The target is the molybdopterin synthase sulfur carrier subunit from Betaproteobacteria.

Target sequence: MHIQVKFFASLREKLGVSQMSLDLPHEVKTIGDLRLELAKYSPGWDEIFAPQQNMRAAQHQVMVESTTLLEDGAEIAFFPPVTGG

Starting antibody Fv, with heavy (HC) and light (LC) chains each numbered sequentially: VH: DVQLQESGPSLVKPSQTLSLTCSVTGDSITHNGWSWIRKFPGNRLEYMGFVNFNGIKYYNPSLKSRISITRDTSKNQYYLDLNSVTTEDTATYYCANVAGDYWGQGTLVTVSA VL: DIVLTQSPATLSVTPGNSVSLSCRASQSVSSSLHWYQQKSHESPRLLIKYASTLESGIPSRFSGSGSGTDFTLSINSVETEDFGMYFCQQRRTELVTFGGGTKLEIK

All structures and outcomes here are computed predictions, untested by experiment.

## Trial 1: HC N32->W

The outcome of HC N32->W is a predicted gain in binding. The asparagine, in CDR-H1, only grazes target K40 and Y41, whereas tryptophan packs against both, and also rests on and hydrogen bonds to target E37. The indole probably fills space that asparagine leaves empty while still offering a hydrogen bond donor. This variant becomes the parent sequence.

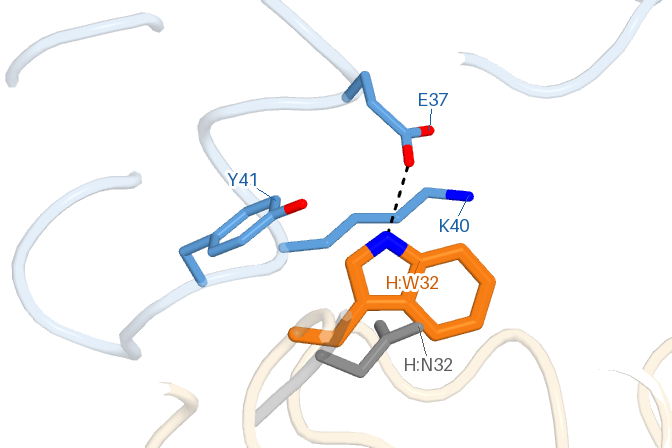
HC N32->W, with the old side chain in gray, the new one in orange, and target E37, K40 and Y41 in blue. Throughout, dashed lines are the polar contacts of just the one model drawn; the text counts only contacts that most of the models share.

## Trial 2: HC D101->E

Here HC D101->E keeps predicted binding steady. The CDR-H3 aspartate forms a salt bridge with target K40, and glutamate preserves it while adding some packing against the lysine. Either acid apparently reaches the charge, so the extra methylene buys little. The parent sequence keeps its aspartate.

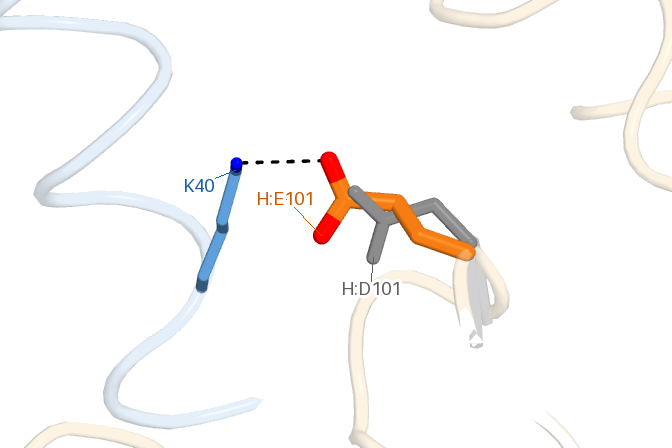
HC D101->E beside target K40.

## Trial 3: HC G33->T

It seems from the prediction that the HC G33->T variant binds far less strongly than the parent sequence. This CDR-H1 glycine makes a backbone-to-backbone hydrogen bond with target K40. With threonine the complex cannot be placed reliably, so there are no new contacts to interpret. My reading is that such a close approach of main chains leaves no room for a branched side chain. Glycine stays.

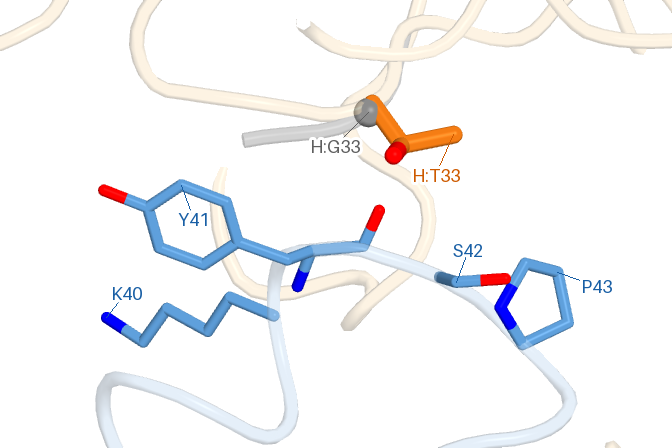
HC G33->T laid onto the parent sequence's pose, with target K40, Y41, S42 and P43.

## Trial 4: HC A99->S

What HC A99->S does, basically, is leave modelled binding as it was. Alanine and serine both lie against target K40 from CDR-H3, and in the variant the neighbouring HC V98 touches that lysine too. The two side chains are similar in size, and the hydroxyl finds no hydrogen bond partner on the target. The mutation is not carried forward.

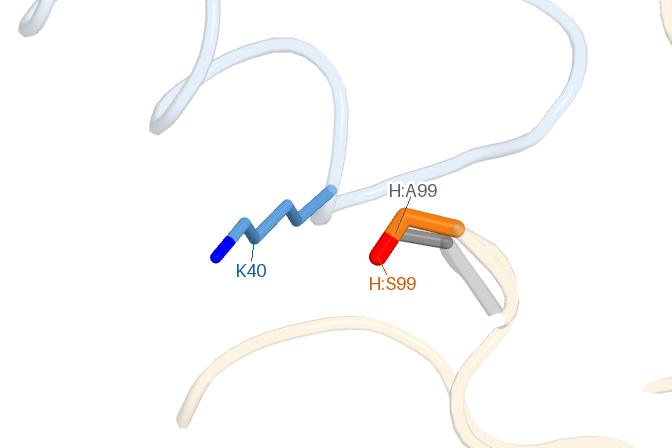
HC A99->S next to target K40.

## Trial 5: LC R91->Y

For LC R91->Y, the computed result is much weaker binding. The CDR-L3 arginine packs against target P43 and D46 and forms a salt bridge with the aspartate. The tyrosine variant gives no trustworthy pose, so the explanation is tentative: a neutral, rigid ring cannot replace the charge pairing and may fit poorly where a flexible chain lay. The parent sequence retains arginine.

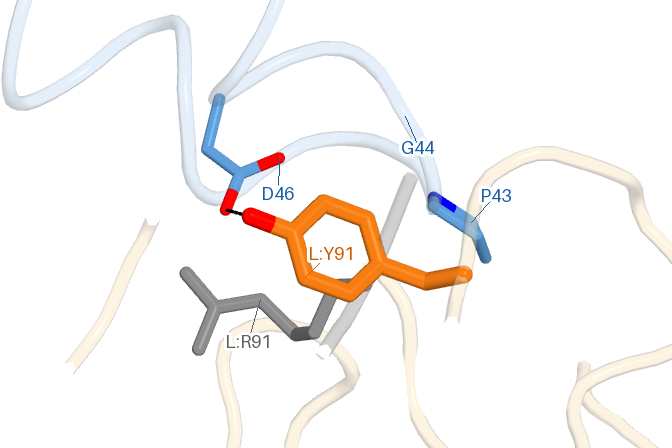
LC R91->Y with target P43, G44 and D46.

## Trial 6: HC F53->M

The predicted outcome of HC F53->M is a loss of binding. From CDR-H2, phenylalanine sits on a hydrophobic patch formed by target M20, Y41 and W45. Methionine still meets M20 and Y41 but loses W45. Being hydrophobic is probably not enough here, as a broad, flat ring covers this largely aromatic patch better than a slender chain. Phenylalanine is kept.

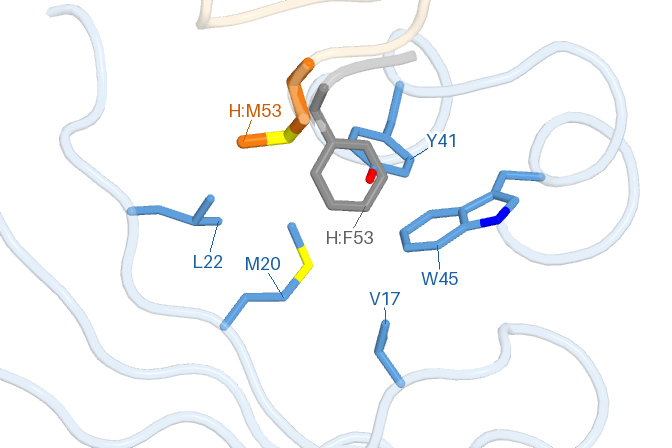
HC F53->M among target V17, M20, L22, Y41 and W45.

## Trial 7: HC H31->R

Here HC H31->R raises predicted binding. The CDR-H1 histidine hydrogen bonds to target E37 and Y41 and leans on the tyrosine. Arginine keeps that packing, trades the hydrogen bonds for a salt bridge with E37, and extends to target P25, although HC W32 loses its packing against E37. The new charge is the tempting explanation, but a longer, flexible chain reaching the proline could matter as much or more. The mutation joins HC W32 in the parent sequence.

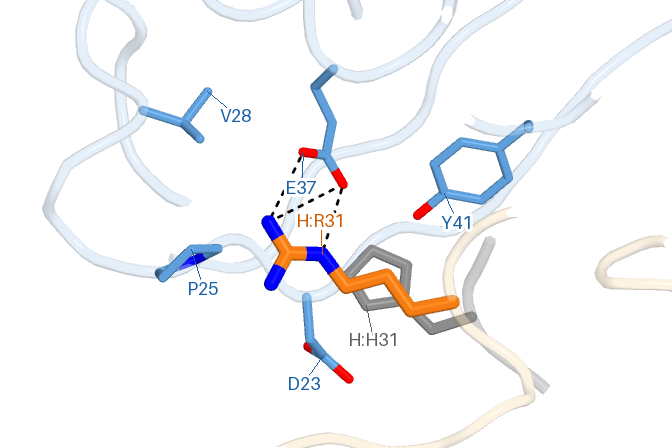
HC H31->R with target D23, P25, V28, E37 and Y41.

## Trial 8: LC S32->Y

The LC S32->Y variant seems, as modelled, to bind far less strongly than the parent sequence. The CDR-L1 serine hydrogen bonds to target D46. Tyrosine gives that up, lying across target D46, E47 and A50 and bonding to target Q52 instead.

The neighbours change too. LC R91 gains a backbone hydrogen bond with target G44, but LC S31 loses its bond to target Q52, and LC Y50 comes away from target A50 and P51. The bulky ring likely disturbs a well-fitted polar cluster, at a cost its new contacts cannot repay. Serine stays.

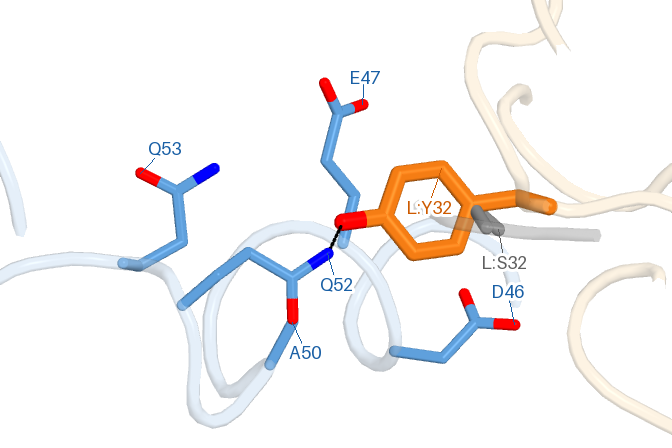
LC S32->Y with target D46, E47, A50, Q52 and Q53.

## Trial 9: HC N52->Q

HC N52->Q essentially leaves predicted binding where it was. The CDR-H2 asparagine touches and hydrogen bonds to target S42, while glutamine only brushes target Y41, S42 and W45. HC R31 also loses its packing against target Y41, and LC S31 its hydrogen bond to target Q52. The contacts do not explain why these losses cost so little. The parent sequence is unchanged.

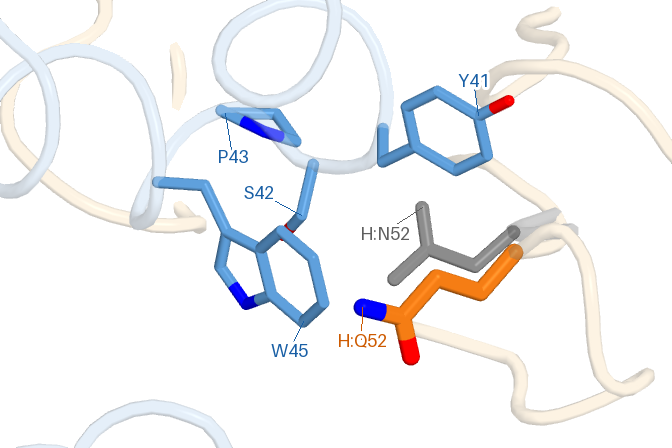
HC N52->Q near target Y41, S42, P43 and W45.

## Trial 10: LC R91->K

For LC R91->K, computed binding is about the same. Lysine loses the arginine's contact with target P43 but keeps both the packing and the salt bridge with target D46. Set beside the tyrosine result, this suggests that the position needs a positive charge on a flexible chain, and that either basic residue can supply it. Arginine remains in the parent sequence.

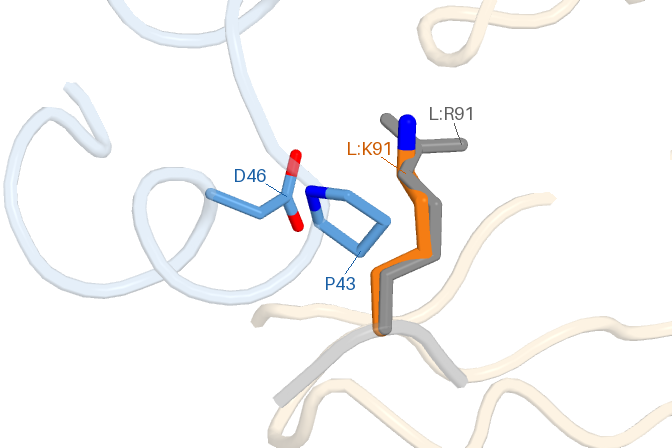
LC R91->K beside target P43 and D46.

## Trial 11: LC Y50->W

The outcome of LC Y50->W is a gain in modelled binding. In the parent sequence, this CDR-L2 tyrosine packs against target D46, A50 and P51, hydrogen bonds to D46, and has a backbone hydrogen bond with target Q52. Tryptophan preserves all of that, reaches target L36 and A39, and adds a hydrogen bond to the D46 backbone. The larger ring plausibly covers more nonpolar helix surface without sacrificing the polar contacts. The mutation is carried into the parent sequence.

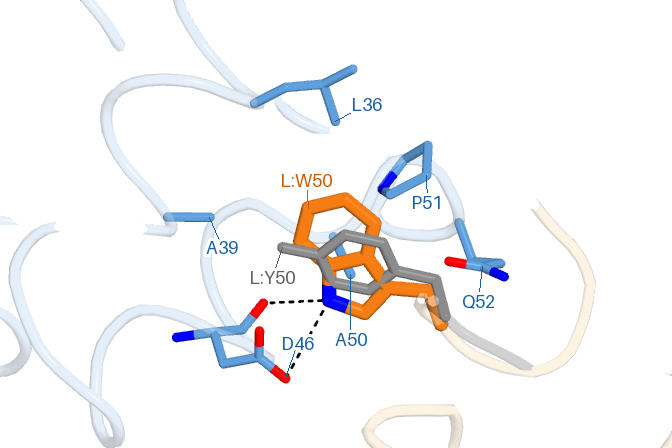
LC Y50->W with target L36, A39, D46, A50, P51 and Q52.

## Trial 12: HC N52->Q with LC W50 present

Here HC N52->Q, tried on the updated parent sequence, holds predicted binding steady. This time glutamine keeps the hydrogen bond to target S42 and loses only the asparagine's packing against it. Since the outcome is similar whether or not glutamine makes that bond, it probably contributes little. Asparagine is retained.

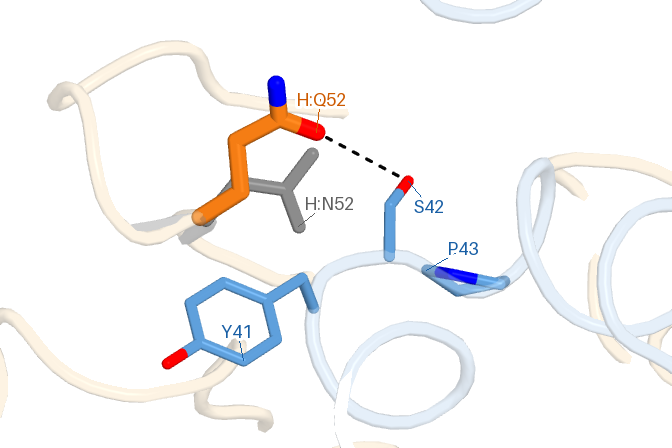
HC N52->Q with target Y41, S42 and P43.

## Trial 13: LC S32->Y with LC W50 present

It seems from the prediction that the LC S32->Y variant binds less strongly than the updated parent sequence. Tyrosine again forfeits the serine's hydrogen bond to target D46, now resting on target E47 and A50 and bonding to target Q53. LC S31 no longer packs against target Q52, and LC W50 loses both its contact with target A39 and its backbone hydrogen bond with Q52. The penalty is milder than before, but crowding of the neighbours remains a likely cause. The mutation is dropped.

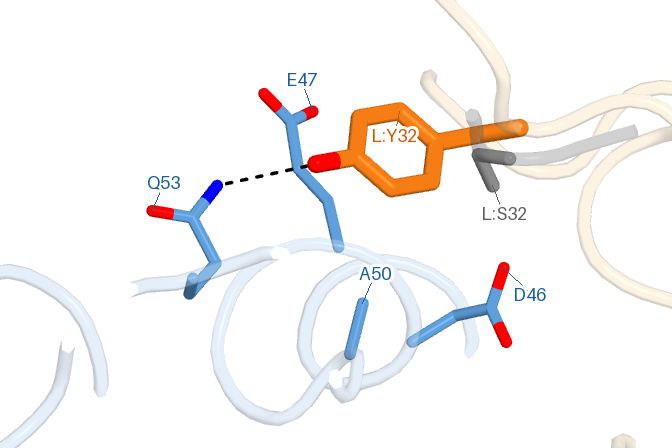
LC S32->Y near target D46, E47, A50 and Q53.

## Trial 14: HC R31->M

What HC R31->M does, basically, is leave expected binding as it was. Methionine packs against target P25 and Y41 as arginine does, but cannot form the salt bridge with target E37. This helps to interpret the earlier gain over histidine: reaching the proline, which both long side chains do, probably matters more than the charge. The parent sequence keeps arginine.

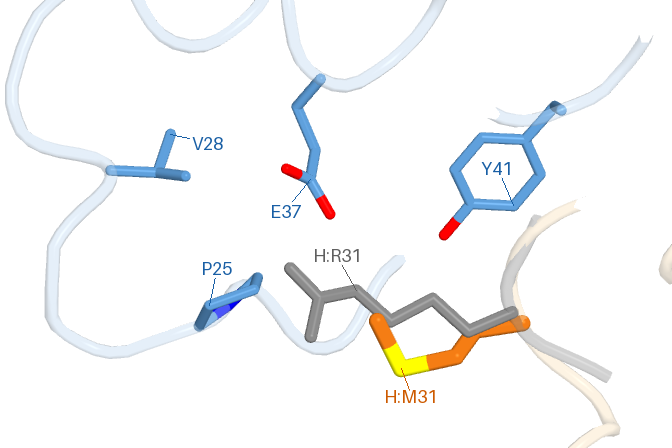
HC R31->M with target P25, V28, E37 and Y41.

## Trial 15: LC R92->Y

For LC R92->Y, the computed result is essentially unaltered binding. The CDR-L3 arginine lies along target E47 and forms a salt bridge with it. Tyrosine keeps only the packing, while LC S31 picks up a hydrogen bond to the glutamate. That bond may compensate, or the salt bridge may be worth little. Either way, this arginine appears much easier to replace than its neighbour LC R91. The mutation is not carried forward.

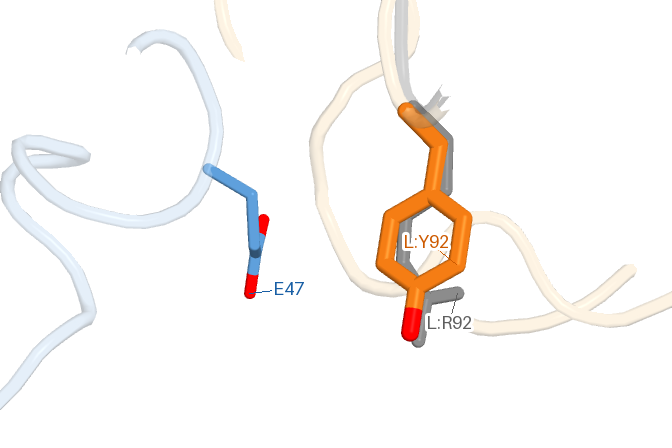
LC R92->Y beside target E47.

## Trial 16: LC S32->R

The outcome of LC S32->R is a large predicted loss of binding. Despite the acidic target residues nearby, arginine forms no salt bridge. It merely rests against target E47, and the serine's hydrogen bond to target D46 is gone. As with tyrosine, LC S31 loses its packing against target Q52, and LC W50 loses target A39 and the backbone bond with Q52. Similar damage from such different side chains points to size as the problem. Serine stays.

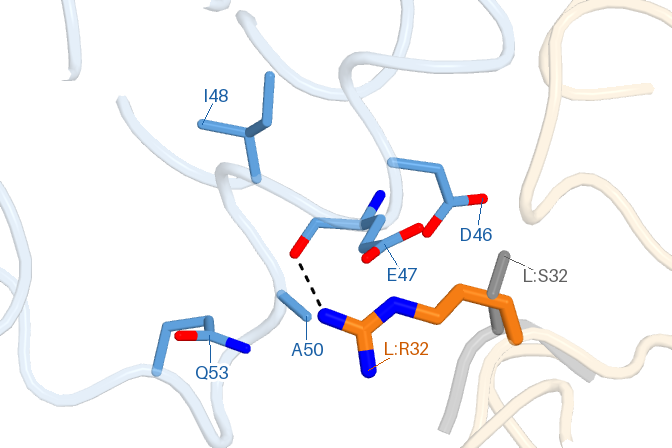
LC S32->R with target D46, E47, I48, A50 and Q53.

## The final design

The best design carries HC H31->R/HC N32->W/LC Y50->W. It is predicted to bind far more strongly than the starting Fv, and its interface is modelled with confidence.

Final sequence: VH: DVQLQESGPSLVKPSQTLSLTCSVTGDSITRWGWSWIRKFPGNRLEYMGFVNFNGIKYYNPSLKSRISITRDTSKNQYYLDLNSVTTEDTATYYCANVAGDYWGQGTLVTVSA VL: DIVLTQSPATLSVTPGNSVSLSCRASQSVSSSLHWYQQKSHESPRLLIKWASTLESGIPSRFSGSGSGTDFTLSINSVETEDFGMYFCQQRRTELVTFGGGTKLEIK

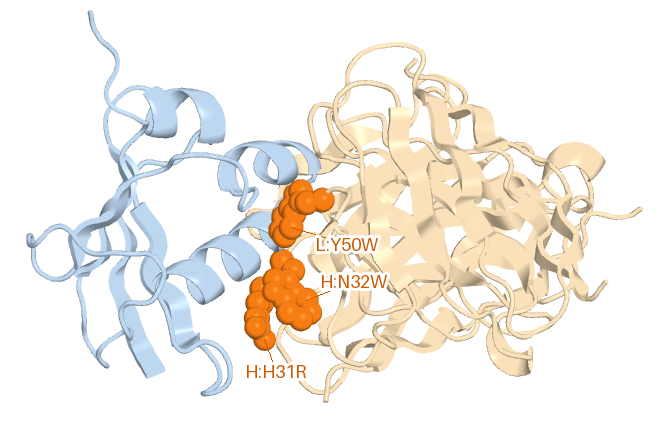
The whole final complex, with the target in pale blue, the binder in pale orange and the side chains that differ from the start as orange spheres.

## What this target wants from a binder

The predictions favor a binder organised around target K40, Y41 and D46. Large aromatics suit the surrounding surfaces: HC W32 against target E37, K40 and Y41, HC F53 on target M20, Y41 and W45, and LC W50 spanning target L36, A39, D46, A50 and P51. At HC 31 they favor a long side chain that reaches target P25, with arginine and methionine serving about equally.

Target K40 pairs with the backbone of HC G33 and with an acid of either length at HC 101. Target D46 is best served by arginine or lysine at LC 91, together with hydrogen bonds from the small LC S32, from LC W50 and from LC H34, which is untested by mutation. HC 52, HC 99 and LC 92 tolerate the substitutions tried, without benefit.

The predictions argue against threonine in place of HC G33, bulky residues at LC 32, a neutral ring at LC 91, and trading the ring of HC F53 for methionine. Added size appears to pay where it reaches new target surface and leaves the neighbouring contacts largely intact, and to cost most where a small residue already makes a close hydrogen bond.